Student: The target is a bacterial carrier domain-containing protein: MTQEEINQRLSQLFKTVFKQPDLEIAPEMTASDVEGWDSITHLDLITAVEGEFNIEINGFDVMGLQNVGDLEKLVARKLEE

The starting antibody Fv, numbered sequentially along each chain, is: VH: QVQLVQSGAEVKKTGSSVKVSCKASGYTFTGSLVHWVRQAPGQALEWMGHFVINSGNTKYNDKFKGRVTLTVDRSMSTAYMELSSLRSEDTAMYYCKTWVRQRDYWGQGTMVTVSS VL: DIVMTQSPDSLAVSLGERATINCKSSQSLQYNEYTPDYVTWYQQKPGQPPKLLIYWTDTRYSGVPDRFSGSGSGTDFTLTISSLQAEDVAVYYCQNSRDASFTFGQGTKVEIK

Predicted structure:
Amino acid sequence: MTQEEINQRLSQLFKTVFKQPDLEIAPEMTASDVEGWDSITHLDLITAVEGEFNIEINGFDVMGLQNVGDLEKLVARKLEE
Amino acid sequence: QVQLVQSGAEVKKTGSSVKVSCKASGYTFTGSLVHWVRQAPGQALEWMGHFVINSGNTKYNDKFKGRVTLTVDRSMSTAYMELSSLRSEDTAMYYCKTWVRQRDYWGQGTMVTVSS
Amino acid sequence: DIVMTQSPDSLAVSLGERATINCKSSQSLQYNEYTPDYVTWYQQKPGQPPKLLIYWTDTRYSGVPDRFSGSGSGTDFTLTISSLQAEDVAVYYCQNSRDASFTFGQGTKVEIK
Repeated sequence: MTQEEINQRLSQLFKTVFKQPDLEIAPEMTASDVEGWDSITHLDLITAVEGEFNIEINGFDVMGLQNVGDLEKLVARKLEE
Repeated sequence: QVQLVQSGAEVKKTGSSVKVSCKASGYTFTGSLVHWVRQAPGQALEWMGHFVINSGNTKYNDKFKGRVTLTVDRSMSTAYMELSSLRSEDTAMYYCKTWVRQRDYWGQGTMVTVSS
Repeated sequence: DIVMTQSPDSLAVSLGERATINCKSSQSLQYNEYTPDYVTWYQQKPGQPPKLLIYWTDTRYSGVPDRFSGSGSGTDFTLTISSLQAEDVAVYYCQNSRDASFTFGQGTKVEIK
């Protein structure tokens, strides 16, 4: 799966989870940059990502996520494993 | 197609202010962000700050110590960079840029010349 | 602020030969062992905006020829042009793209020997 395909699917998940159909995610965006992104919806997002890509994201993976780019890279890494 | 079109060249005196515009088209402006970067003639690129349009979240390079103000007009899909208390070393090409759907887009640049 | 220092400042390479540009950050760009290093490489020709080549240290931007590659971790990063072409004459910049200050290196001019 290409980085562009990962971004397209992640973009759709962000729009759905945060109810923002116009959101254009960028790698540097943090939780404070996306309205409605808090510790609870963060876990909702992670669960949605696991289901979308058929991957497992453990607690150490989650602890390392600071921005959208971290999540995009994590998905790419998990798909290569 | 995504496009960023900047306002025209400016000639300013020291101590005044400049406001550069960056009009976006071809994507949903309000869901994105805009970075501002400048380059003095023959010098390295320098990041000035960014504006996350949805949240209004803004980050500035501390080097400018409050001389930079980033704003947007959401109805006009336009971002603005205002630099106050201009000095001769602020003479530079000023760029806006964005990242949309895994693509890097830059405006054409706005030359600002500051003289006494 | 994180300082990005490039070496060399300029470099002359014969057509078809390898060009190597180094970029060193003043402190580690790795937040922890699970997060990527956010180093970005740009190419800039006179009178043009910079063009993105590599992001996230080693990810080639769409449409960039595969002779361009990035590598590195921590404080030491490298842009490699495996076989220099005439159109590769430009100034190259590294950038810290992680959530600190988005600082650029001073640039490396690449020219044909």

Tutor: Every structure and outcome here is predicted, with no binding measurements involved.

Student: The first round changes heavy tryptophan 99, which rests against target Ala26 and Pro27, to methionine. Could you tell me whether affinity improves?

Tutor: No, predicted affinity drops sharply, and no reliable binding pose emerges. A flexible side chain probably cannot replace the broad ring against this loop.

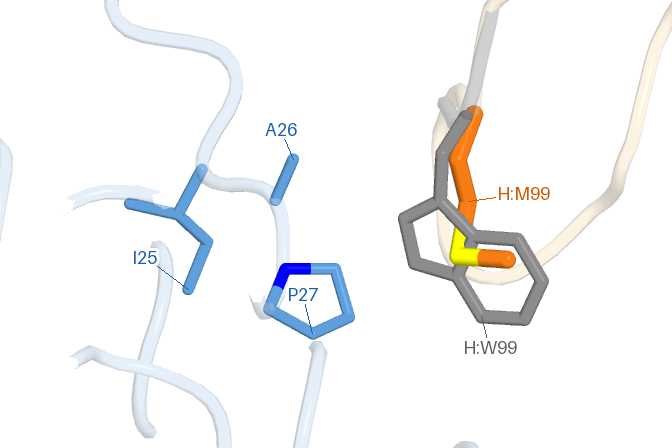
Heavy tryptophan 99 (gray) to methionine (orange), overlaid on the earlier pose, with target Ile25, Ala26 and Pro27 in blue. These views use one predicted model apiece and draw its polar contacts as dashes; the discussion ignores those that don't recur across predictions.

Student: Light phenylalanine 102 lies against target Glu28. Does the antibody bind better with leucine there?

Tutor: No, it is predicted to bind far worse, with no dependable placement. Leucine may be too small to fill the space beside Glu28.

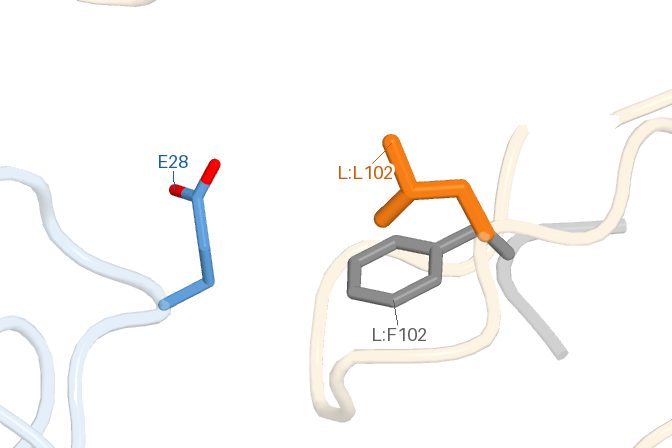
Light phenylalanine 102 to leucine, with target Glu28.

Student: Heavy glycine 31 hydrogen-bonds to target Glu24, backbone to backbone, and heavy valine 100 grazes that residue. How would you label glycine 31 to tyrosine plus valine 100 to leucine?

Tutor: Strongly detrimental in the prediction, leaving the pose uncertain. Added bulk may crowd the target loop, but either mutation could be responsible.

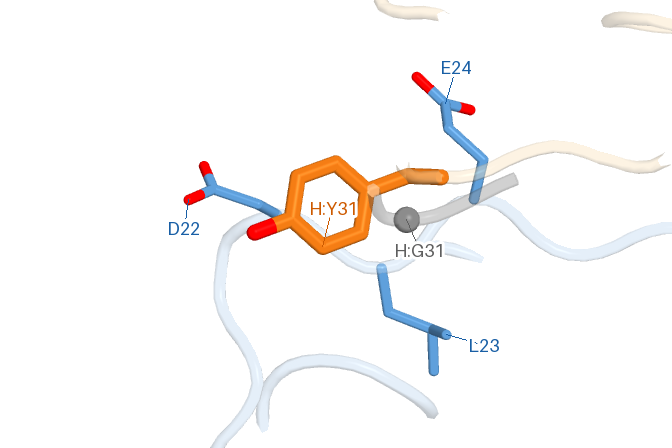
Heavy glycine 31 to tyrosine, with target Asp22, Leu23 and Glu24.

Student: Light tyrosine 38 hydrogen-bonds to target Asn67 and Asp70 and touches Gly69. Does changing it to glutamate improve affinity?

Tutor: No, computed affinity falls steeply, and no convincing complex forms. A negative charge beside Asp70 is probably repelled.

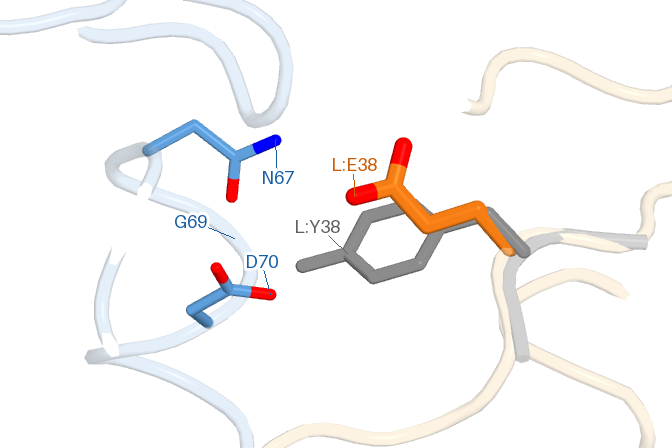
Light tyrosine 38 to glutamate, overlaid on the earlier pose, with target Asn67, Gly69 and Asp70.

Student: Heavy arginine 103 has no consistent target contact. Is binding better with aspartate?

Tutor: No, predicted binding is much worse, with no trustworthy pose. Target Glu4 lies nearby, so reversing the charge may introduce repulsion.

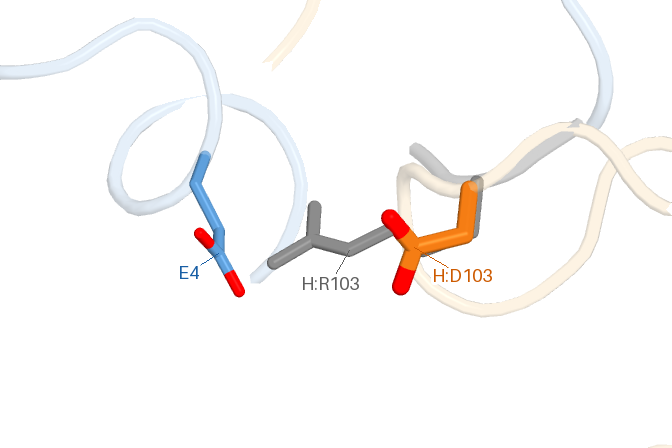
Heavy arginine 103 to aspartate, overlaid on the earlier pose, with target Glu4.

Student: Heavy asparagine 54 hydrogen-bonds to target Gln20. Is changing it to serine beneficial, detrimental or neutral?

Tutor: Beneficial, as modelled, making this the best design so far. Serine gives up that bond and only brushes target Leu23, Met29 and Asp33. A smaller residue may fit more easily, though the contacts offer no clear explanation.

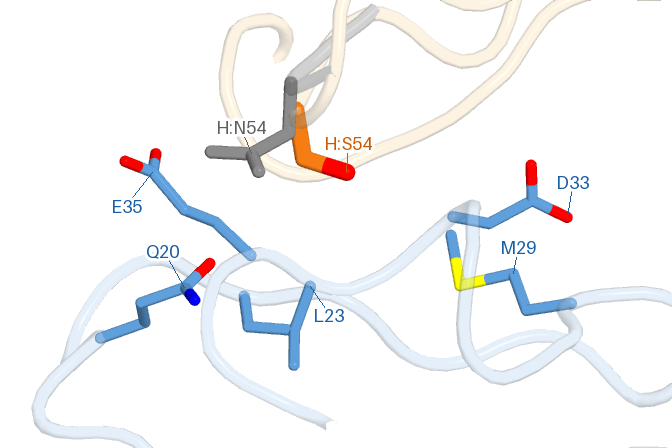
Heavy asparagine 54 to serine, with target Gln20, Leu23, Met29 and Asp33.

Student: Heavy aspartate 104 makes no lasting target contact. With heavy Ser54 in place, does changing it to glutamate improve affinity?

Tutor: Yes, predicted affinity improves, and the mutation is kept. Glutamate makes no lasting contact either, but heavy Ser55 gains a hydrogen bond to the backbone of target Asp33, and light Arg98 settles against target Gln66. The effect is presumably indirect.

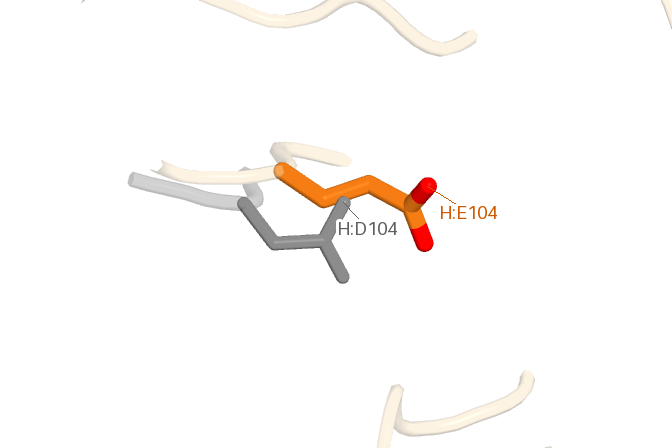
Heavy aspartate 104 to glutamate, with no target residue close enough to show.

Student: Heavy asparagine 57 hydrogen-bonds to target Asp33. Does the antibody bind better with threonine?

Tutor: No, about the same in the prediction, so asparagine stays. Threonine makes that bond too, suggesting either polar group can serve.

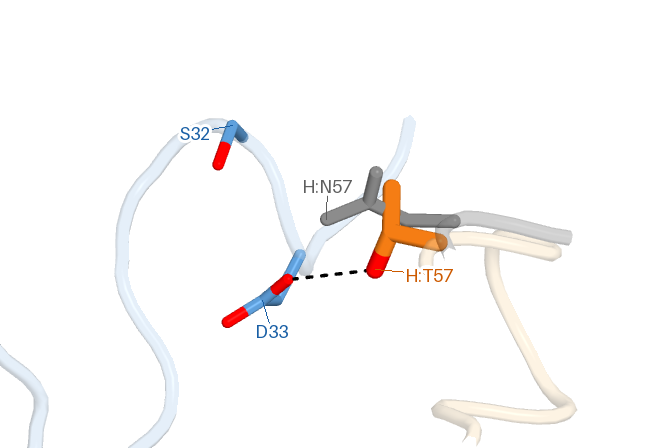
Heavy asparagine 57 to threonine, with target Ser32 and Asp33.

Student: Heavy serine 32 sits against target Glu24. Which label fits changing it to aspartate?

Tutor: Severely detrimental, by prediction, with no settled pose. Two neighbouring carboxylates probably repel each other.

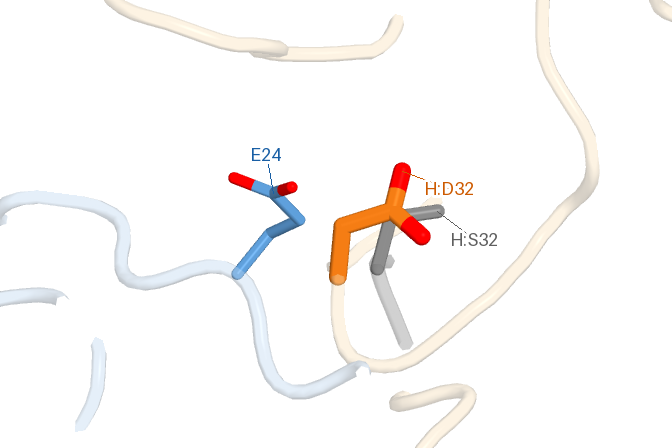
Heavy serine 32 to aspartate, with target Glu24.

Student: This round pairs heavy valine 34 to isoleucine with light aspartate 37 to asparagine. Neither original residue consistently touches the target. Does affinity improve?

Tutor: No, modelled affinity drops. Neither replacement engages the target, while light Asn32 loses its bond to the backbone of target Gly64 and light Arg98 stops leaning on target Gln66. The loops may shift, but the two mutations' effects cannot be separated.

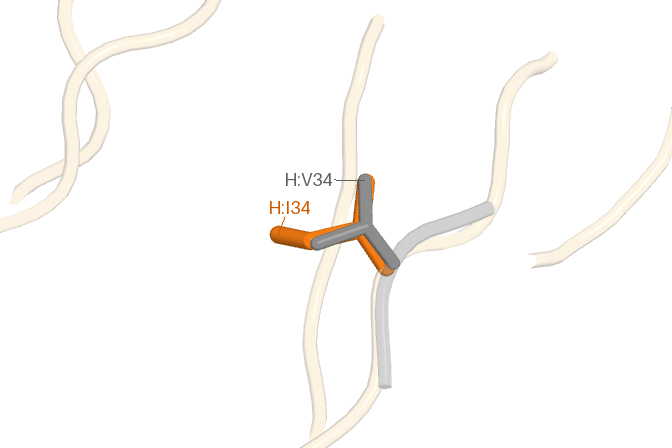
Heavy valine 34 to isoleucine, with no target residue close enough to show.

Student: Light serine 101 also lacks a stable target contact. Is binding better with proline?

Tutor: No, expected binding is about the same, so serine stays. Proline finds no partner either, and the gains and losses elsewhere seem to balance.

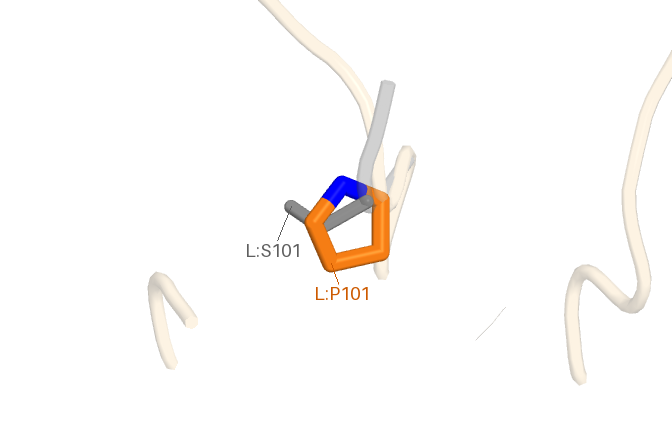
Light serine 101 to proline, with no target residue close enough to show.

Student: Light arginine 98 forms a salt bridge with target Asp70 and hydrogen-bonds to Gln66. How would you label changing it to alanine?

Tutor: Highly detrimental, as computed. Alanine reaches neither partner, and several neighbouring light-chain contacts disappear. The long, positive side chain probably helps anchor this region to Asp70.

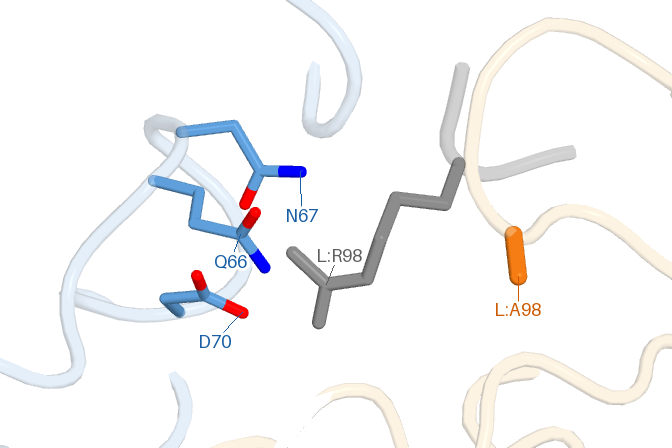
Light arginine 98 to alanine, with target Gln66, Asn67 and Asp70.

Student: Heavy glutamine 102 touches target Asn7, while light tyrosine 38 still bonds to target Asn67 and Asp70. Does glutamine 102 to glycine, together with tyrosine 38 to lysine, improve affinity?

Tutor: Yes, predicted affinity improves, and both join the best design so far. The glycine backbone hydrogen-bonds to Asn7, and lysine forms a salt bridge with Asp70. Charge complementarity would also explain glutamate's poor showing at light position 38, but neither mutation can take sole credit.

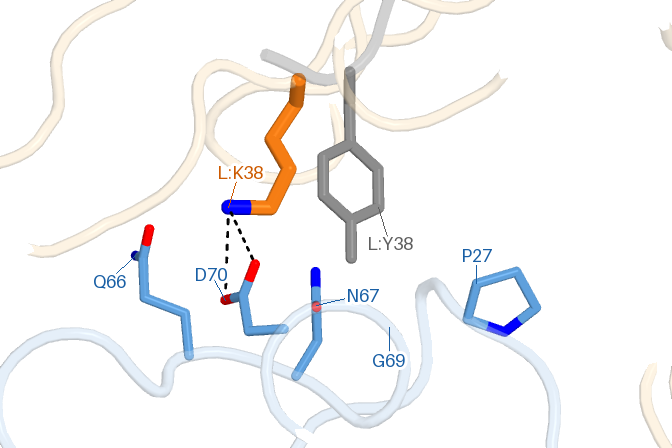
Light tyrosine 38 to lysine, with target Asn67, Gly69 and Asp70.

Student: Light threonine 59 hydrogen-bonds to target Lys73. Does the antibody bind better with tryptophan?

Tutor: Yes, better in the model, and it carries forward. Tryptophan spreads across target Gln3, Glu72, Lys73 and Ala76. Covering that helical surface, including the carbon stretches of its polar side chains, probably outweighs the lost bond.

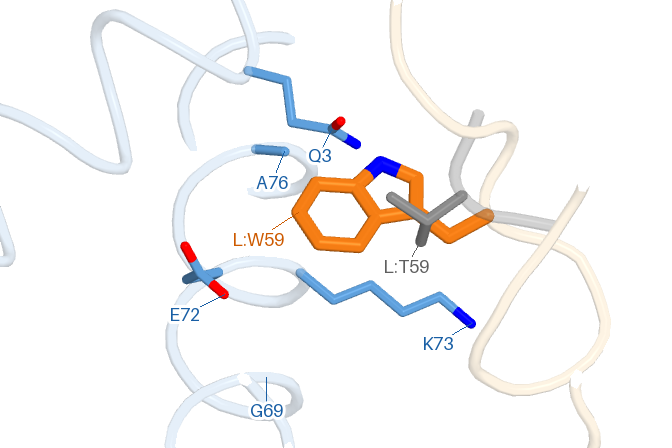
Light threonine 59 to tryptophan, with target Gln3, Glu72, Lys73 and Ala76.

Student: Heavy threonine 30 has no regular target partner. Is changing it to tyrosine beneficial, detrimental or neutral?

Tutor: Detrimental, according to the prediction. The ring gains no stable contact, and heavy Trp99 loses a hydrogen bond to target Glu28, perhaps through a small shift in the pose.

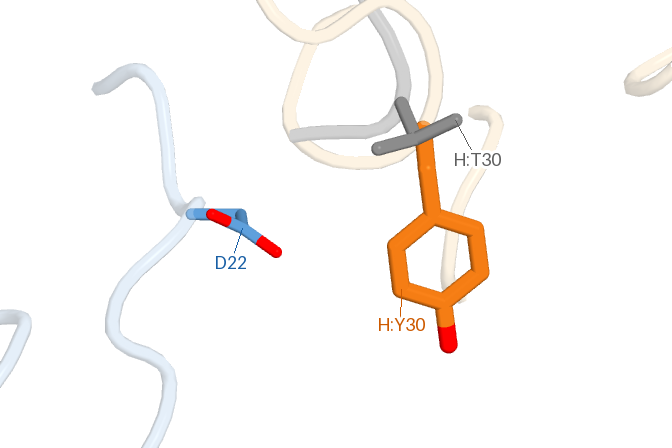
Heavy threonine 30 to tyrosine, with target Asp22.

Student: Light tyrosine 55, in the framework, hydrogen-bonds to target Gln3 and rests on Pro27. Does changing it to leucine improve affinity?

Tutor: No, computed affinity is steady, so tyrosine stays. Leucine only skims Gln3, but new contacts may compensate, including a bond from the backbone of heavy Gly102 to that same glutamine.

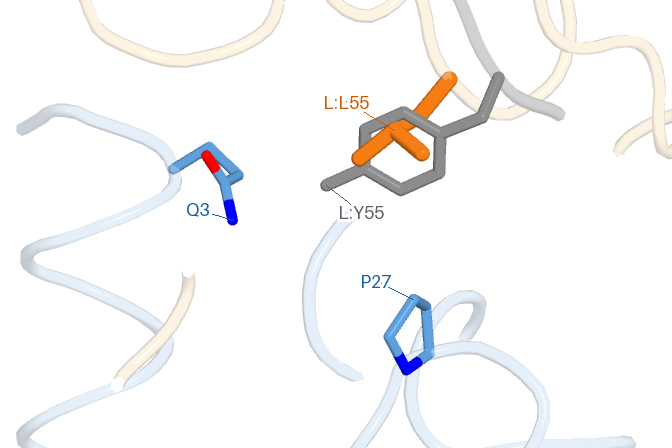
Light tyrosine 55 to leucine, with target Gln3 and Pro27.

Student: Heavy tryptophan 99 covers target Ala26 and Pro27 and bonds to Glu28. Light tryptophan 59 covers target Gln3, Glu72, Lys73 and Ala76. Is binding better with the first changed to leucine and the second to serine?

Tutor: No, predicted binding is far worse, and the pose becomes unreliable. Losing both rings probably removes too much packing. Earlier rounds favor tryptophan at each site, though this one cannot divide the blame.

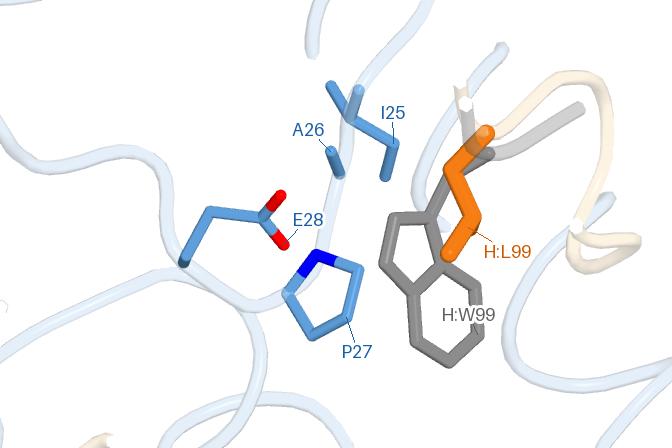
Heavy tryptophan 99 to leucine, with target Ala26, Pro27 and Glu28.

Student: Heavy histidine 35 touches and hydrogen-bonds to target Glu28. Which label fits changing it to arginine?

Tutor: Detrimental, as modelled. Arginine forms a salt bridge with Glu28, but heavy Leu33 and Trp99 lose their contacts with that glutamate. The longer side chain probably disrupts more than its charge repays.

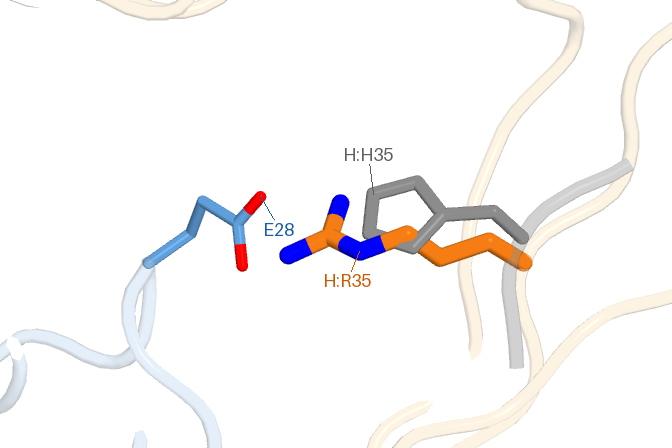
Heavy histidine 35 to arginine, with target Glu28.

Student: Which design comes out best overall?

Tutor: The one combining heavy asparagine 54 to serine, aspartate 104 to glutamate and glutamine 102 to glycine with light tyrosine 38 to lysine and threonine 59 to tryptophan. Its interface is confidently modelled, and it is predicted to bind far better than the starting antibody.

Its sequence is: VH: QVQLVQSGAEVKKTGSSVKVSCKASGYTFTGSLVHWVRQAPGQALEWMGHFVISSGNTKYNDKFKGRVTLTVDRSMSTAYMELSSLRSEDTAMYYCKTWVRGREYWGQGTMVTVSS VL: DIVMTQSPDSLAVSLGERATINCKSSQSLQYNEYTPDKVTWYQQKPGQPPKLLIYWTDWRYSGVPDRFSGSGSGTDFTLTISSLQAEDVAVYYCQNSRDASFTFGQGTKVEIK

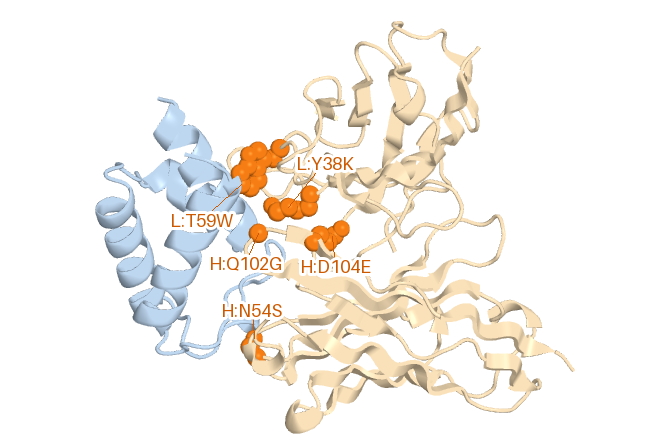
The final complex, with the target pale blue, the antibody pale orange and the mutated side chains as orange spheres.

Student: What does this target want from a binder?

Tutor: The predictions favor broad aromatic side chains: heavy Trp99 on target Ala26 and Pro27, light Phe102 on target Glu28, and light Trp59 on the helices. Light Trp56 also makes extensive contacts, though no round tests it.

They also favor positive charge near the target's acids. In the final model, light Lys38 pairs with target Asp70, and heavy Arg103 with target Glu4. Light Arg98 looks worth keeping, although its salt bridge is absent from that model. Fit still matters, since heavy position 35 prefers histidine to arginine. Around target Asp33, compact polar residues suit: serine at heavy 54, and asparagine or threonine at heavy 57. Glutamate at heavy 104 appears to help indirectly.

The predictions argue against acids at heavy 32, heavy 103 or light 38, against shrinking the key aromatic rings and, more tentatively, against extra bulk at heavy 30 and 31, beside the target loop carrying Asp22 and Glu24.